Student: The target is Protein C10, from Neoptera, with this sequence: MSYLANFNNENAKQILMDIIRCVNQPENSKKLSEAKASAGKEMILMMQHVFPLVMQLQLDVIKGHGFPGNREGLVQFSQLIREMERDDMEIARLRSQIRAIYLPPIAINTTNDILI

The starting nanobody, numbered sequentially, is: EVQLVESGGGVVQPGGSLRLSCAASGFTVSSYFMYWYRQAAGIERELIASIVKDGRDVYVKSVKGRFTISRDNSENTMYLQMNSLRAEDTGLYYCAKIDNSDEDLGWYLLPEELYWGQGTLVTVSS

Tutor: Every structure here, and every verdict on a mutation's effect on binding, is computed rather than measured.

Student: What happens with methionine in place of Val58, in the binder's CDR2?

Tutor: Predicted affinity stays about the same. Valine rests against the target's Met43 and Ile44, and the longer methionine also reaches Met47. Elsewhere, binder Phe33 meets that same Met47, but binder Glu103 loses its salt bridge to target Arg82. The starting design remains the running best.

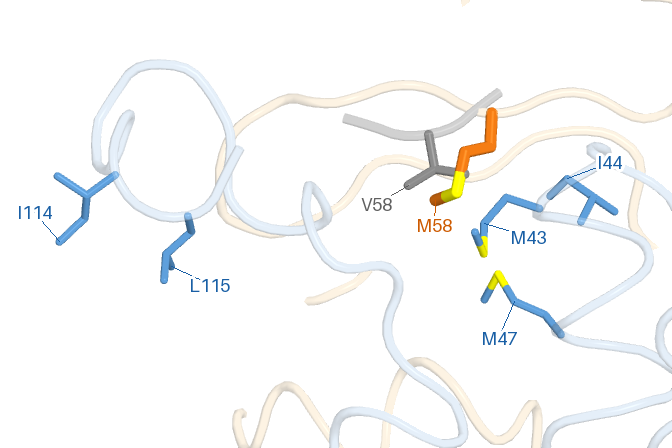
Methionine (orange) in place of Val58 (gray), with target residues including Met43, Ile44 and Met47 in blue. Here and below, any dashes link polar atoms that lie close in one sampled model; a bond that most other predictions lack is treated as absent in the text.

Student: And valine in place of Tyr35, in CDR1?

Tutor: This variant is a poorer predicted binder and is set aside. Tyr35 only grazes target Met47, and the variant cannot be placed reliably on the target. So faint a contact hardly explains the loss; the ring may instead support the binder's own loops.

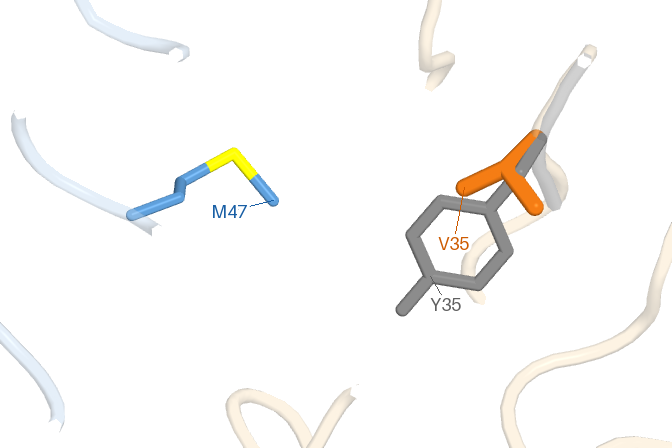
Valine in place of Tyr35, overlaid on the earlier design's pose near target Met47.

Student: What about glycine in place of Asp54, in CDR2?

Tutor: The modelled interaction is essentially unchanged, so Asp54 stays. Neither residue keeps a steady hold on the target. Farther away, the backbone of binder Leu105 gains a hydrogen bond to target Arg71, while the salt bridge from binder Glu103 to target Arg82 disappears.

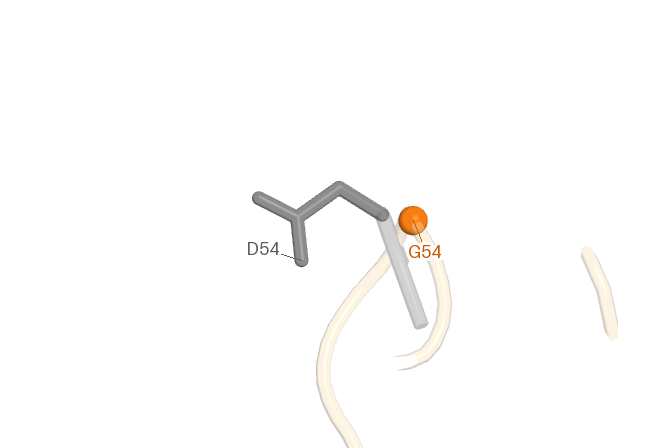
Glycine in place of Asp54, with the old binder overlaid on the new pose and no target residue near enough to draw.

Student: How does the binder fare with asparagine in place of Asp57 and glutamate in place of Ile98?

Tutor: Predicted affinity falls, and neither mutation is kept. In the running best, Asp57 in CDR2 brushes target Asn112, and Ile98 in CDR3 brushes target Arg71. The variant's binding position is uncertain, and the loss cannot be assigned to either mutation alone.

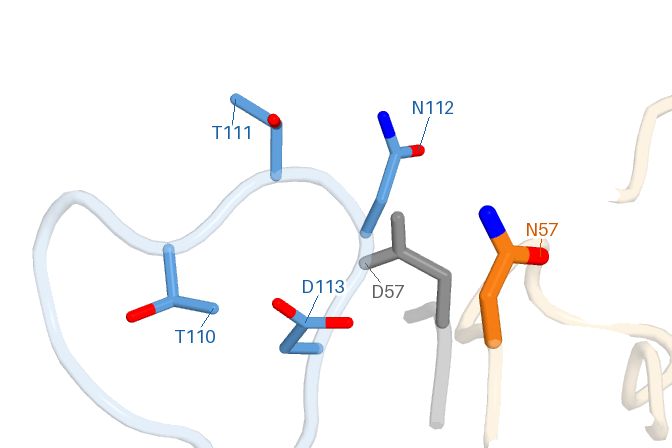
Asparagine in place of Asp57, beside target Thr110, Thr111, Asn112 and Asp113.

Student: Suppose CDR3 has glycine in place of Asp102 and asparagine in place of Asp104.

Tutor: That is predicted to impair binding, so both aspartates stay. Binder Asp102 forms a hydrogen bond with target Ser78 and a salt bridge with Arg82, while binder Asp104 pairs with the target's Arg95 and Arg99. The variant has no dependable bound structure, but removing two negative charges facing these arginines is a plausible cause.

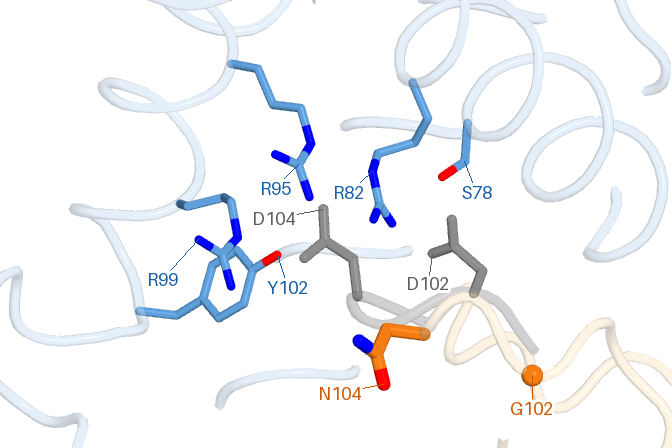
Glycine in place of Asp102 and asparagine in place of Asp104, overlaid on the earlier pose near target Ser78, Arg82, Arg95 and Arg99.

Student: What does tyrosine in place of Glu113 do in CDR3?

Tutor: The modelled interaction gets stronger, and this variant becomes the running best. Both side chains lie against target Arg71, so the contacts alone do not explain the gain. Glutamate makes no salt bridge there despite its charge, and an aromatic ring may offer a better surface for arginine's flat, positive end.

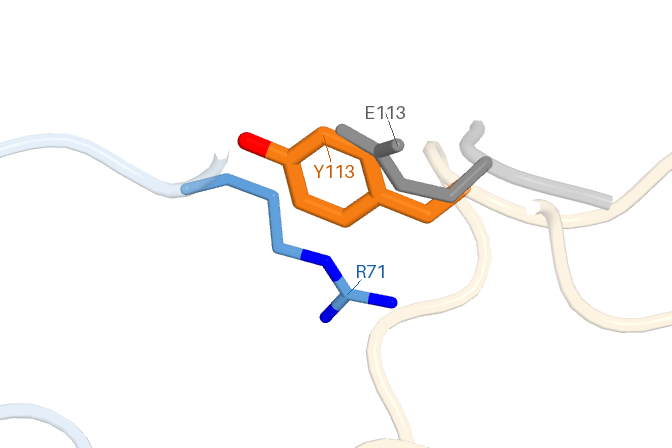
Tyrosine in place of Glu113, next to target Arg71.

Student: With Tyr113 carried forward, what about aspartate in place of Ser101?

Tutor: Predicted affinity holds level, and the mutation is not adopted. This CDR3 serine has no steady partner, whereas aspartate makes a salt bridge and a backbone hydrogen bond to target Arg82. However, binder Glu103 lets go of that arginine, and binder Asp102 trades its bond to target Ser78 for a bridge to Arg95. The loop seems merely to reshuffle its partners.

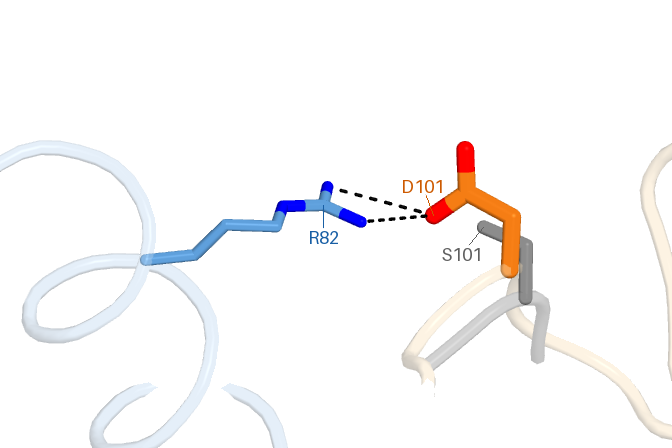
Aspartate in place of Ser101, with target Arg82.

Student: And isoleucine in place of Tyr108, also in CDR3?

Tutor: It is about as good a predicted binder, so the running best stands. Tyrosine sits against the target's Phe51, Met55 and Tyr102 and hydrogen-bonds to its Gln58. Isoleucine keeps the first two, loses the others and adds target Pro52. Hydrophobic packing appears to matter more here than that hydrogen bond.

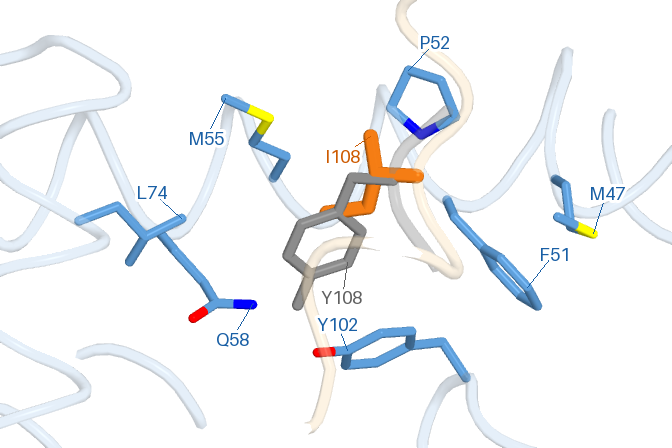
Isoleucine in place of Tyr108, among target residues including Phe51, Pro52, Met55, Gln58 and Tyr102.

Student: What comes of leucine in place of Tyr59, in CDR2?

Tutor: It is predicted to leave binding much as it is, and Tyr59 stays. Either side chain only skims target Ile44, so there is probably little to gain or lose in the exchange.

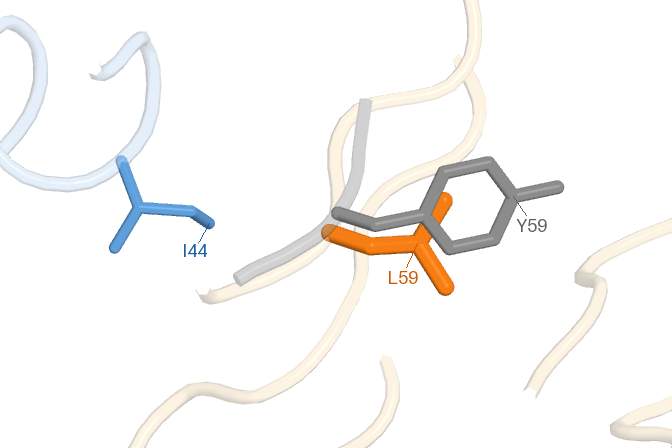
Leucine in place of Tyr59, near target Ile44.

Student: How about isoleucine in place of Val58 together with phenylalanine in place of Gly106?

Tutor: Predicted affinity falls sharply, and both are dropped. Binder Val58 nestles against target Met43 and Ile44, and Gly106 in CDR3 just reaches target Met47. No trustworthy pose emerges for the variant. Since position 58 tolerates methionine, I suspect the bulky ring crowds or reshapes CDR3, though neither mutation is isolated here.

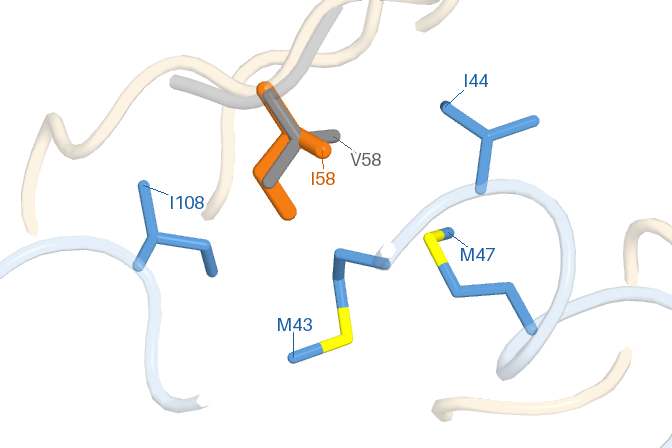
Isoleucine in place of Val58, overlaid on the earlier pose with target Met43, Ile44, Met47 and Ile108.

Student: What about phenylalanine in place of Trp107 and aspartate in place of Tyr113?

Tutor: This is a far poorer predicted binder, so the running best is unchanged. Trp107 in CDR3 covers a largely hydrophobic target patch of Met43, Met47, Phe51, Tyr102 and Leu103, while binder Tyr113 leans on target Arg71. Shrinking one ring and removing the other could weaken both sites, but the variant's placement is too uncertain to tell.

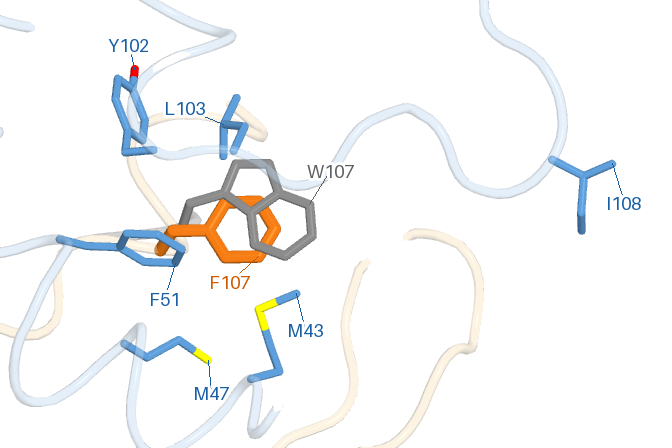
Phenylalanine in place of Trp107, with target residues including Met43, Met47, Phe51, Tyr102 and Leu103.

Student: And alanine in place of Asp57 with serine in place of Asn100?

Tutor: Predicted affinity rises greatly, and both mutations join the running best. Binder Asp57 has no stable contact, but Ala57 forms backbone-to-backbone hydrogen bonds with Asn112 and Ile114 on a target strand. Binder Val52 and Arg56 also settle against that strand. A small, uncharged side chain may let the backbones approach. In CDR3, Asn100 lightly touches target Arg71 and Val75, and serine touches only the latter. The new contacts point toward Ala57, but the credit belongs to the pair.

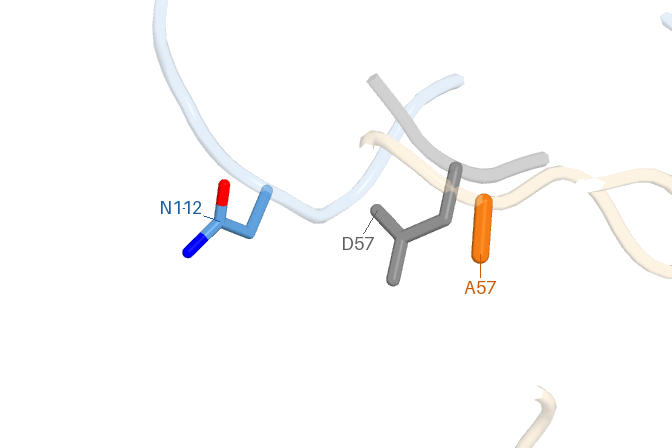
Alanine in place of Asp57, beside target Asn112.

Student: On that background, what happens with glycine in place of both Leu105 and Tyr113?

Tutor: The modelled interaction gets much weaker, and the variant is discarded. Leu105 in CDR3 fits against target Leu74 and Val75, and its backbone hydrogen-bonds to target Arg71, the partner of binder Tyr113. The variant lacks a reliable pose. Two glycines remove the side-chain packing and may also loosen the loop.

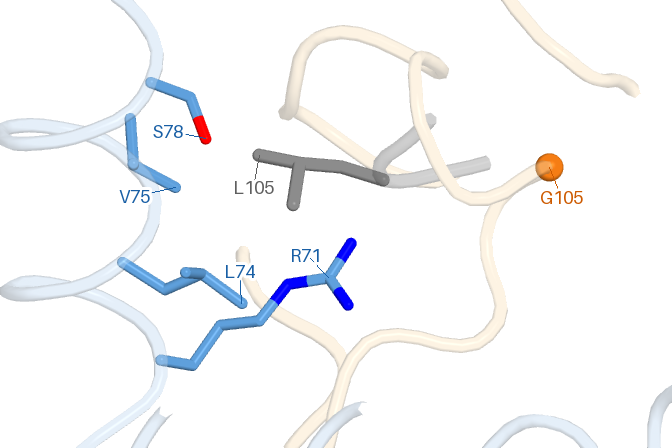
Glycine in place of Leu105, overlaid on the earlier pose with target Arg71, Leu74, Val75 and Ser78.

Student: What does serine in place of Ile98 do?

Tutor: It is predicted to improve binding and is carried forward. Both residues only graze target Arg71, so the effect is probably indirect. The backbone of binder Gly55 now hydrogen-bonds to target Asn112, and binder Asp102 and Leu105 press against target Arg82 and Ser78, respectively. A small residue at the base of CDR3 may help the loops settle.

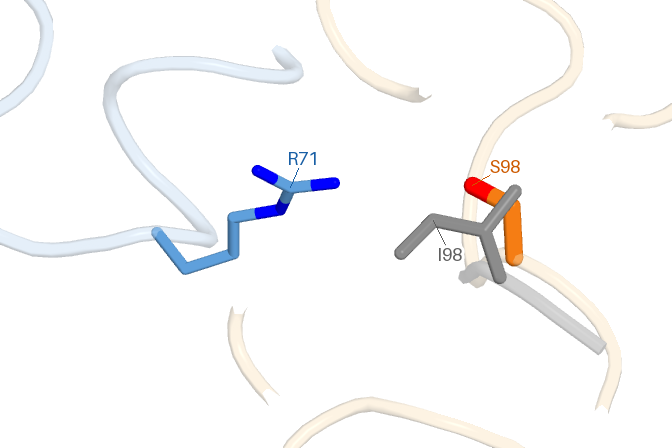
Serine in place of Ile98, near target Arg71.

Student: What about phenylalanine in place of Trp107 by itself?

Tutor: Predicted affinity falls steeply, so tryptophan stays. Phenylalanine still meets the target's Met43, Met47 and Phe51 but no longer reaches its Leu103 or Ile114. Binder Asp104 also loses a salt bridge to target Arg82. The larger ring system seems necessary to fill this patch, which may partly explain the earlier loss with this mutation.

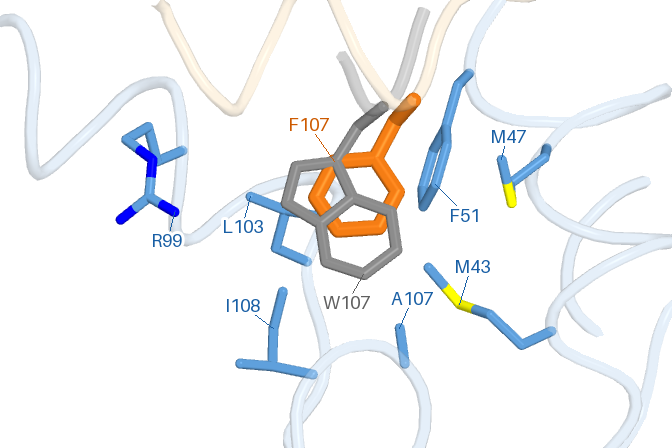
Phenylalanine in place of Trp107, with target residues including Met43, Met47, Phe51 and Leu103.

Student: And aspartate in place of Ser101 combined with phenylalanine in place of Trp107?

Tutor: The variant is a poorer predicted binder than the running best and is not kept. Binder Asp101 gains a salt bridge to target Arg82 as binder Asp104 loses one. Phenylalanine retains most of tryptophan's partners but exchanges target Ile114 for Ile106. The loss is milder than with phenylalanine alone, so Asp101 may compensate in part.

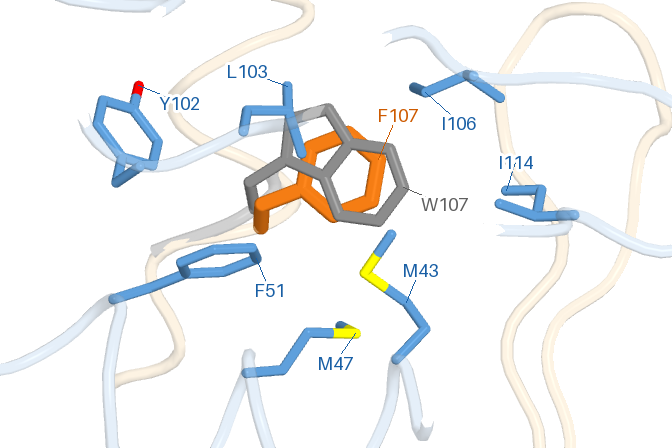
Phenylalanine in place of Trp107, amid target residues including Met43, Met47, Phe51, Leu103, Ile106 and Ile114.

Student: How does asparagine in place of Asp102 fare?

Tutor: The modelled interaction gets weaker, and Asp102 is retained. Aspartate lies against target Arg82 and forms a salt bridge with it, whereas asparagine only brushes that arginine and target Ser78. Binder Asp104 loses its bridge to the same arginine too. Aspartate and asparagine are nearly the same size, which suggests that charge is what counts.

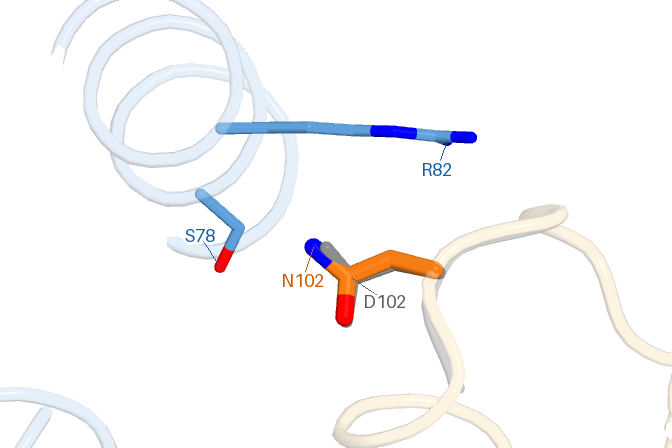
Asparagine in place of Asp102, with target Ser78 and Arg82.

Student: Which design is best overall?

Tutor: The one with alanine in place of Asp57, serine in place of both Ile98 and Asn100, and tyrosine in place of Glu113. It is a far better predicted binder than the start, and its interface is modelled with confidence.

Its sequence is: EVQLVESGGGVVQPGGSLRLSCAASGFTVSSYFMYWYRQAAGIERELIASIVKDGRAVYVKSVKGRFTISRDNSENTMYLQMNSLRAEDTGLYYCAKSDSSDEDLGWYLLPEYLYWGQGTLVTVSS

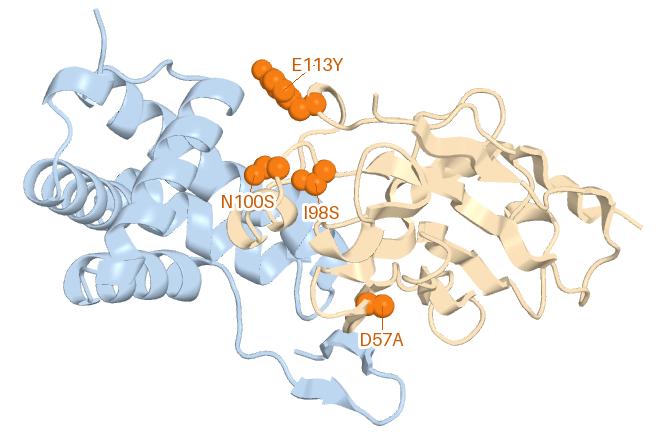
The whole final complex, with the target pale blue, the binder pale orange and side chains that differ from the start as orange spheres.

Student: So what does this target want from a binder?

Tutor: The predictions favor a CDR3 that combines hydrophobic bulk with negative charge. Binder Trp107 covers the target patch around Met43, Met47 and Phe51, and binder Leu105 covers target Leu74 and Val75. Binder position 108 accepts tyrosine or isoleucine, while position 113 prefers tyrosine to glutamate against target Arg71. The binder's Asp102, Glu103 and Asp104 meet the target's cluster of Arg82, Arg95 and Arg99, though another acid at 101 brings no clear gain alone.

In CDR2, they favor backbone pairing with target Asn112 and Ile114, seen when the binder carries Ala57 and Ser100 together, and valine or methionine at 58 against target Met43 and Ile44. A small serine suits binder position 98.

They argue against shrinking the binder's Trp107, neutralizing its Asp102 or putting valine in place of its Tyr35. On the less direct evidence of paired mutations, they also disfavor a bulky residue at 106 and glycines at 105 and 113.